Q: Which surface does this minibinder cover on its target, a bacterial DUF302 domain-containing protein?

Target: MLYTVESRKPVATICEDLAKACAEEKFGLLAVYDLMEKMREKGIEFGGECVIFEVCNPLKALQMLEKNPELSTVLPCRIAVFRASDGRMRISAIRPTALMEFYGSVDLQGAAAEVEKTLKKIVDRAAR

Starting binder: NSYESTREELKAILRRLRDEVREEAEKFDDIEALQIAMIAFAFIAQVVFPSHSERINELESEFFRAKDEESKKESVNELRSYVDELLR

Computed backbone of the complex, before any changes:
């Protein structure tokens, strides 16, 4: 289950606002994938805009992984910024509470809800 | 093309963040503001230069591990210098 917000801003402005929103919440960037660049490197023309960001608060991620190492399959938080078919940019992430529901991890539902609140703030501010 | 225009916009943003982190480090009167400036600077540096993410993250981590003002300022200068080389 996704959390998605639209934006009329250019991708560079979304990236800056995402960076500032993450910084204020102490979320750092662990990895970024520019799919257009990646496809071009392989000789494939990709006409769309899609950038994938993997972000986390390292201390909170460590606490979660220490309790359940299997969460390494779903952390860090992944945020996608892409252009939809209607020409508008979208910022989308899987909700942490939806992931924990899939895992059946009752002990982690509270932590997932806290992360999800922060993630929604970050996405909203990046879109706005 | 729009890819090249986006990259130039991101580089302009990166230069502004480079200046902001320098200004916060020179003032050194609000450690939280400096930490936020460092995170945002490292974030955009990785967006512009994703193949350098490992080194950028390492330099950012050195800043957070540094325990005094002088060591933190040195870490800021190391990351700024690294990014300056990439922007040339």
């Amino acid at each position: 289950m996704l959390y998605t917000v639209e934006s009329r801003k250019p991708v560079a402005t979304i990236c800056e606002d995402l960076a500032k929103a993450c910084a204020e919440e102490k979320f750092g960037l662990l990895a970024v994938y520019d799919l257009m660049e990646k496809m071009r490197e392989k000789g494939i023309e990709f006409g769309g805009e899609c950038v994938i960001f993997e972000v986390c608060n390292p201390l909170k991620a460590l606490q979660m992984l220490e309790k359940n190492p299997e969460l390494s399959t779903v952390l860090p938080c992944r945020i996608a910024v892409f252009r939809a078919s209607d020409g508008r940019m979208r910022i989308s992430a899987i909700r942490p509470t939806a992931l924990m529901e899939f895992y059946g991890s009752v002990d982690l539902q509270g932590a997932a809800a806290e992360v999800e609140k922060t993630l929604k703030k970050i996405v909203d501010r990046a879109a706005r | 093309n729009s890819y090249e225009s986006t990259r130039e916009e991101l580089k302009a943003i990166l230069r502004r963040l480079r200046d902001e982190v320098r200004e916060e480090a020179e003032k050194f009167d609000d450690i939280e503001a400096l930490q936020i400036a460092m995170i945002a600077f490292a974030f955009i540096a990785q967006v512009v230069f994703p193949s350098h993410s490992e080194r950028i993250n390492e330099l950012e981590s050195e800043f957070f591990r540094a325990k005094d003002e002088e060591s933190k300022k040195e870490s800021v200068n190391e990351l700024r210098s690294y990014v300056d080389e990439l922007l040339r």

A: It covers a helical face and the neighbouring strands, using mainly its own first two helices. All structures and outcomes here come from computation, not from measurement.

Q: In which direction does editing binder Phe43 to Leu push predicted binding?

A: Steeply downward. Phe43, in helix 2, nestles among target Leu18, Ala19, Cys22, Leu29, Phe53 and Val55. With Leu, no reliable binding arrangement emerges, suggesting that a smaller side chain cannot fill this hydrophobic pocket.

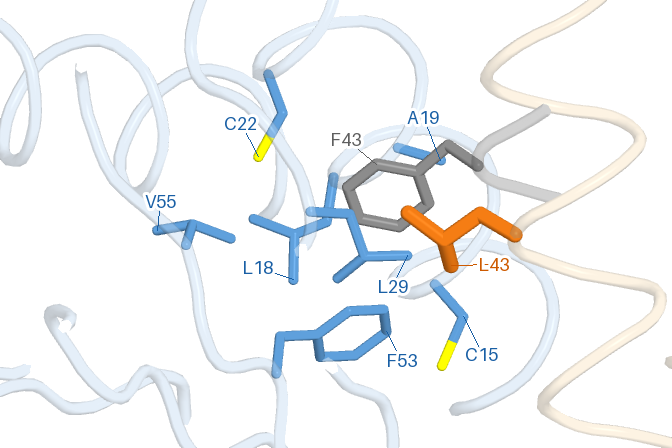
Binder Phe43 (gray) to Leu (orange), with target residues including Leu18, Cys22 and Phe53 in blue. In every panel, a dashed line is a polar contact in that particular model; some don't hold up in repeat predictions, and the text doesn't count them.

Q: Is Pro50 to Leu predicted to strengthen or weaken binding?

A: Neither; it stays about the same. This binder loop proline grazes target Val32 and Glu37. Leu rests more fully against Val32, to no evident benefit, so Pro stays.

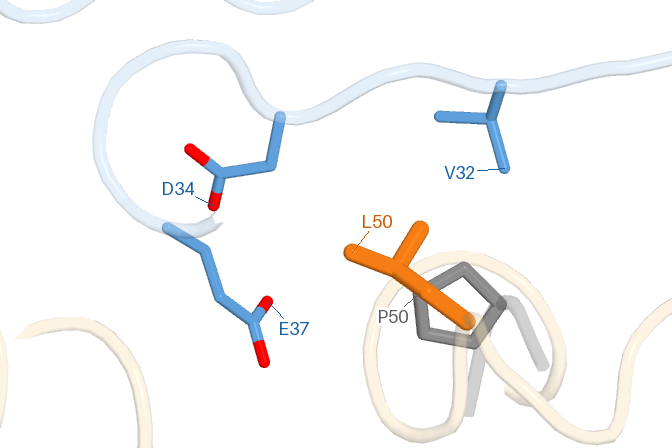
Binder Pro50 to Leu, near target Val32, Asp34 and Glu37.

Q: Is the candidate with Phe43 to Tyr a better binder than the baseline?

A: No, it is predicted to be far poorer, and cannot be placed with confidence. The ring survives, but its added hydroxyl probably finds neither room nor a hydrogen-bond partner in the target pocket.

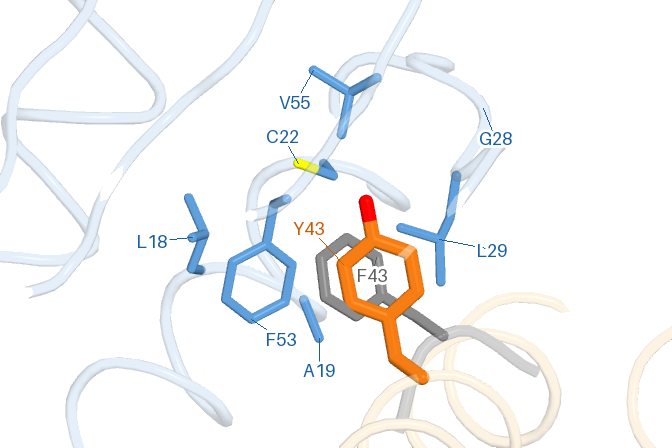
Binder Phe43 to Tyr, with target Cys22, Leu29 and Phe53.

Q: Would Arg16 to Met help or hurt the modelled interaction?

A: Hurt, badly. Binder Arg16, in helix 1, forms a salt bridge with target Glu16. Neutral Met cannot supply that charge pairing, which may be why the binder's placement becomes uncertain.

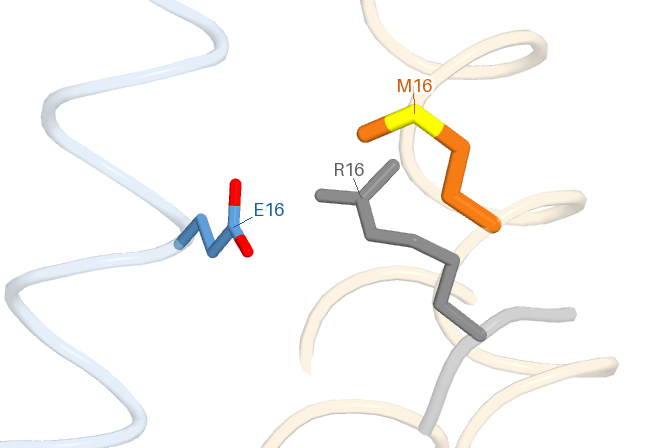
Binder Arg16 to Met, with target Glu16.

Q: Which way does Gln35 to Asp move predicted binding?

A: Nowhere much, so Gln stays. In helix 2, it only brushes target Lys26, and Asp makes no lasting contact despite carrying the opposite charge to that lysine.

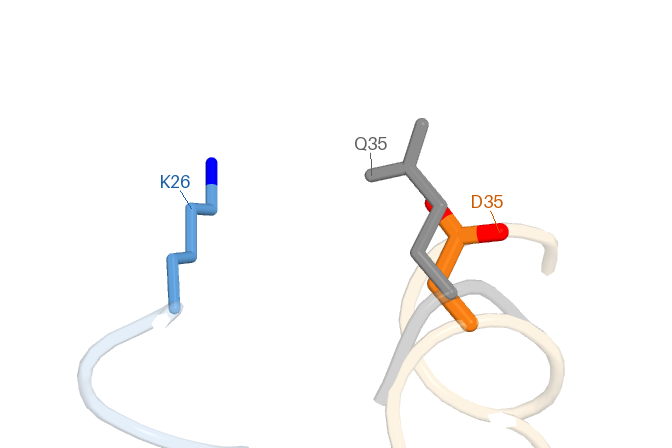
Binder Gln35 to Asp, with target Lys26.

Q: Is Ile44 to Trp expected to strengthen or weaken binding?

A: To weaken it greatly. Ile44, in helix 2, lies against target Cys15 and Ala19. Trp yields no dependable complex, plausibly because its bulky rings cannot fit between the helices.

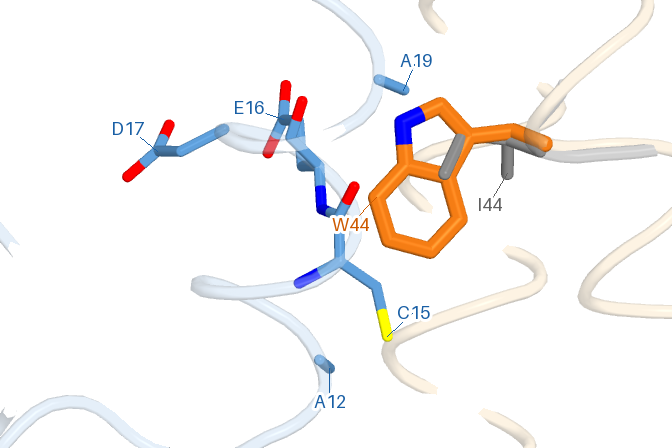
Binder Ile44 to Trp, overlaid on the baseline pose, with target Cys15, Glu16 and Ala19.

Q: Does Phe43 to Asn make a better binder than the baseline?

A: No, a much poorer one in the predictions, with no trustworthy placement. Small, polar Asn seems ill suited to replace the ring's contacts with nonpolar target residues such as Leu18 and Leu29.

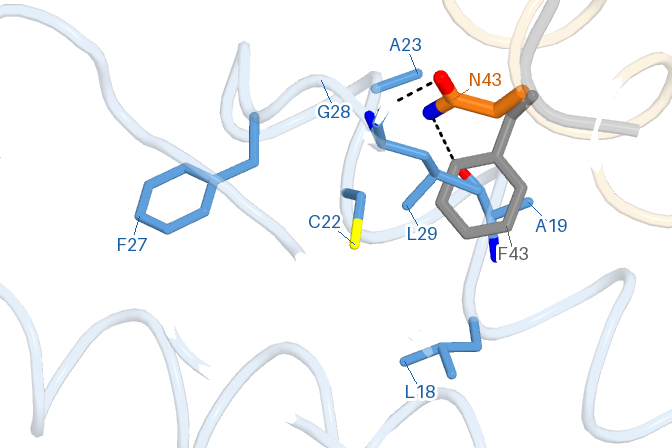
Binder Phe43 to Asn, with target Leu18, Cys22 and Leu29.

Q: Would Ile39 to Met help or hurt?

A: It helps predicted binding, and this candidate becomes the baseline. Both side chains, in helix 2, lean on target Ala23 and Lys26, while binder Ile44 now also reaches target Glu16. Flexible, unbranched Met may let the helices settle together more comfortably.

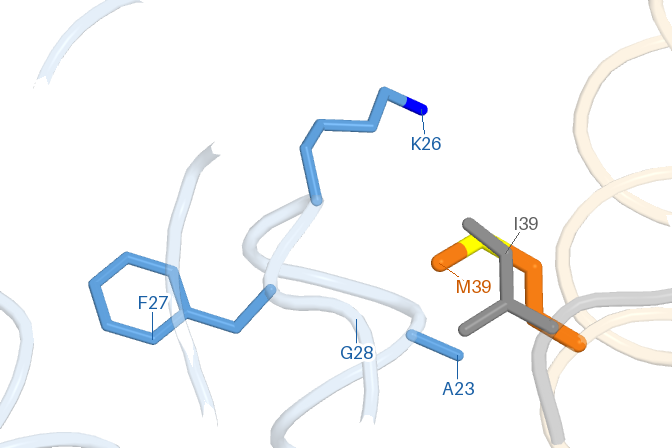
Binder Ile39 to Met, with target Ala23, Lys26 and Phe27.

Q: With Met39 in place, where does Phe43 to Leu push predicted binding?

A: Far downward again. The baseline ring still sits among target Leu18, Ala19, Cys22, Leu29 and Phe53, and Leu leaves the docking uncertain. Met39 evidently cannot compensate.

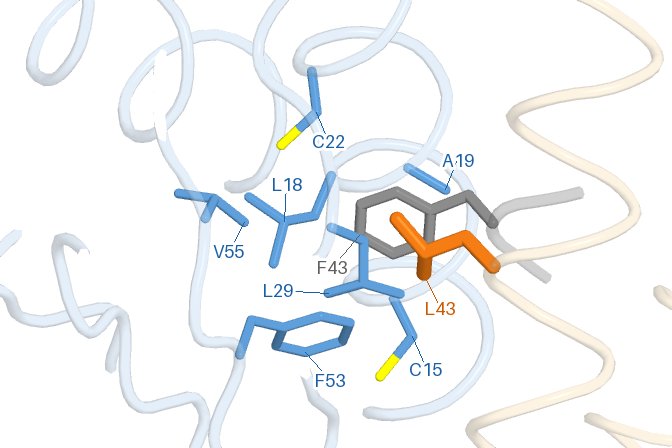
Binder Phe43 to Leu, with target Ala19, Leu29 and Phe53.

Q: Is Tyr3 to Lys predicted to strengthen or weaken binding?

A: Neither, so Tyr stays. In helix 1, it rests on target Met36, Glu37 and Arg40. Lys keeps the Met36 contact and forms a salt bridge with target Asp34, but sits near positive Arg40. Attraction and repulsion may cancel.

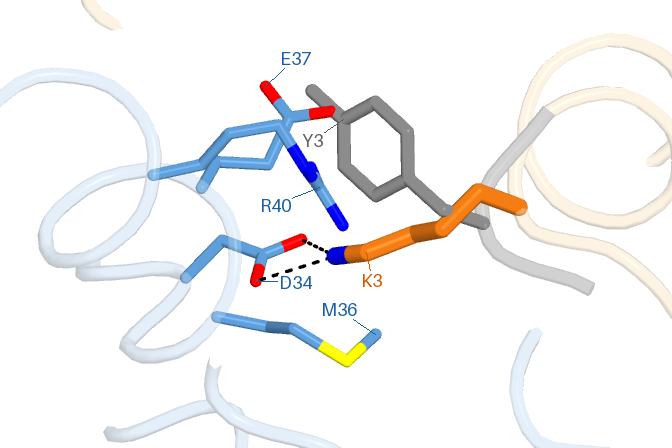
Binder Tyr3 to Lys, with target Asp34, Met36 and Arg40.

Q: Is the Ile36 to Lys candidate better than the baseline?

A: Yes, it is predicted to bind better, and Lys36 is carried forward. This helix 2 position keeps its contacts with target Ala23 and Glu24 and adds a salt bridge to Glu24. Lysine's hydrocarbon stem probably stands in for Ile while its tip pairs with the acid.

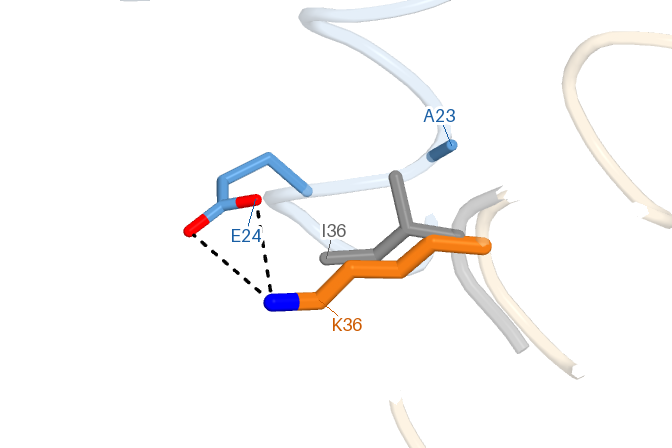
Binder Ile36 to Lys, with target Ala23 and Glu24.

Q: Would Asn57 to Tyr help or hurt the computed interaction?

A: Hurt, by a wide margin. Both residues, in helix 3, merely skim target Leu29 and Leu30, and binder Thr6 gains a hydrogen bond to target Glu49. These contacts don't explain the drop.

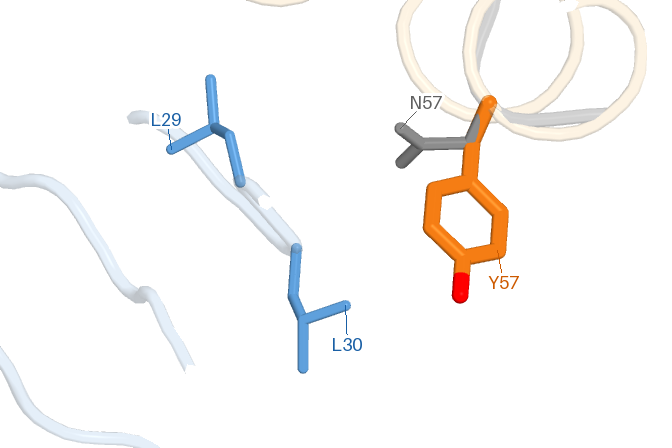
Binder Asn57 to Tyr, with target Leu29 and Leu30.

Q: In which direction does Ile13 to Leu send predicted binding?

A: Sharply downward. Ile13, in helix 1, touches target Ala12 and Glu16. Leu keeps only Glu16, and binder Glu9 also loses Ala12, although binder Leu10 gains target Cys15. Moving the side chain's branch point seems to spoil the fit around Ala12.

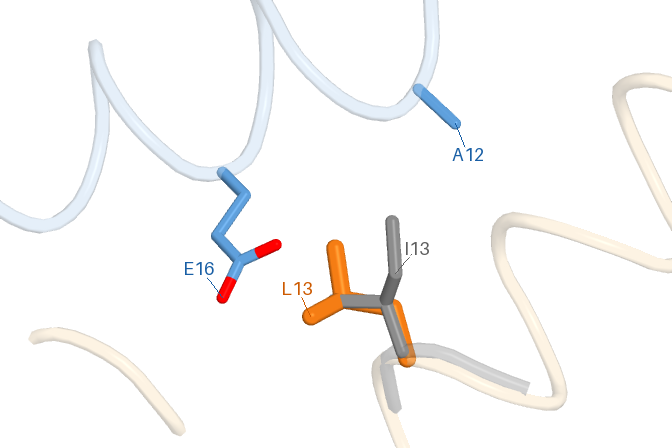
Binder Ile13 to Leu, with target Ala12 and Glu16.

Q: Is Ile44 to Tyr expected to strengthen or weaken binding?

A: To weaken it severely. Baseline Ile44 meets target Cys15, Glu16 and Ala19, whereas Tyr gives no convincing bound arrangement. As with Trp, a rigid ring is probably too bulky here.

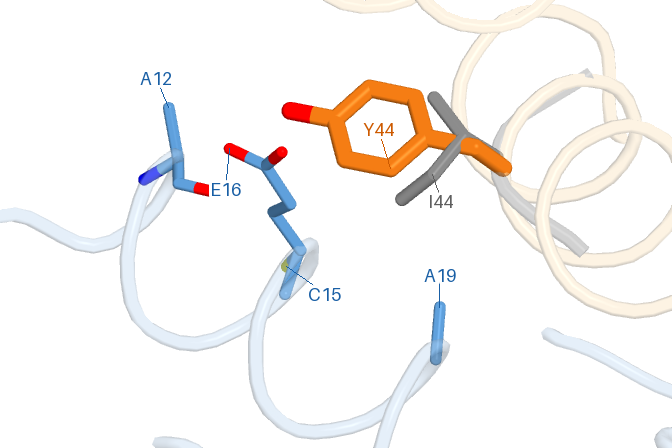
Binder Ile44 to Tyr, overlaid on the baseline pose, with target Cys15, Glu16 and Ala19.

Q: Does Leu17 to His give a better binder than the baseline?

A: Yes, by prediction, and it becomes the new baseline. Leu17, in helix 1, hardly reaches target Glu16 and Lys20. His hydrogen-bonds to Glu16 and lies against Lys20, so a polar ring seems to suit this charged patch. Binder Arg16 also no longer sits near the like charge of Lys20, and binder Val47 takes over from Ile44 against target Cys15.

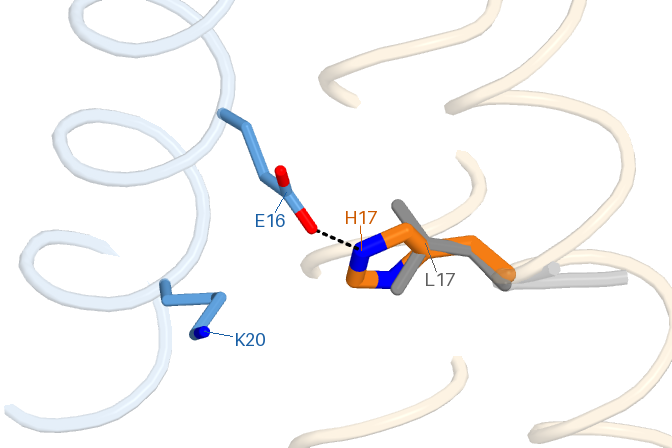
Binder Leu17 to His, with target Glu16 and Lys20.

Q: Would Glu23 to Arg help or hurt predicted binding?

A: Neither, really, so Glu stays. This helix 1 position has no persistent target contact with either residue, which probably explains why reversing its charge matters so little.

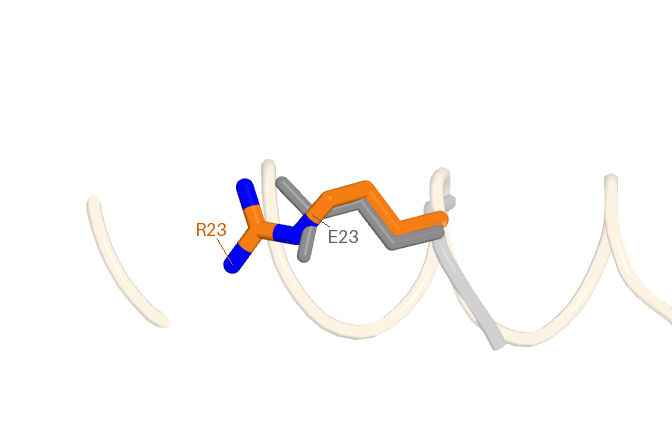
Binder Glu23 to Arg, with no target residue close enough to draw.

Q: Which way does Ile44 to Met push predicted binding?

A: It stays about level, and Ile is kept. Met retains target Ala19 and adds target Glu16, against which binder His17 now also rests. Binder Gln46 and Asn57 gain hydrogen bonds to the backbone of target Leu29, while binder Thr6 loses target Val11. A flexible chain apparently fits where rings do not, though the extra contacts bring no clear gain.

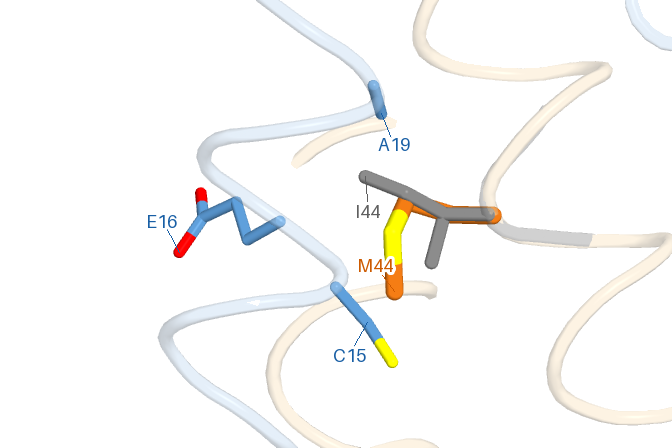
Binder Ile44 to Met, with target Cys15, Glu16 and Ala19.

Q: Which candidate is best overall?

A: The one combining Ile39 to Met, Ile36 to Lys and Leu17 to His. It is predicted to bind far better than the starting design, with a confidently modelled interface.

Its sequence: NSYESTREELKAILRRHRDEVREEAEKFDDIEALQKAMMAFAFIAQVVFPSHSERINELESEFFRAKDEESKKESVNELRSYVDELLR

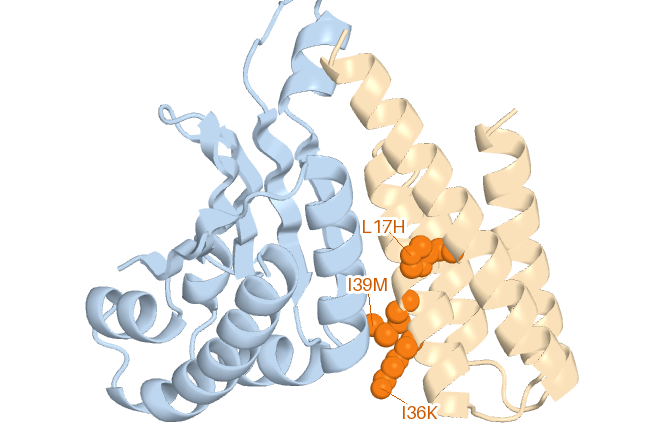
The final complex, with the target pale blue, the binder pale orange, and binder His17, Lys36 and Met39 as orange spheres.

Q: What does this target want from a binder?

A: The predictions favor a closely fitted hydrophobic centre on binder helix 2. That means Phe43 in the pocket by target Leu18, Cys22, Leu29 and Phe53, Ile or Met at position 44 against target Ala19, and Met39 over target Ala23 and Lys26. On helix 1, they favor Ile13 against target Ala12.

Around that centre, they favor polar partners for the target's acids: binder Arg16 and His17 for Glu16, and binder Lys36 beside Glu24. The final model keeps Lys36's packing but not its salt bridge, so that pairing is less certain.

In the binder, they argue against Leu, Tyr or Asn at 43, large rings at 44, Leu at 13, Met at 16 and Tyr at 57. Even a conservative swap can be costly, and an added contact need not improve predicted binding.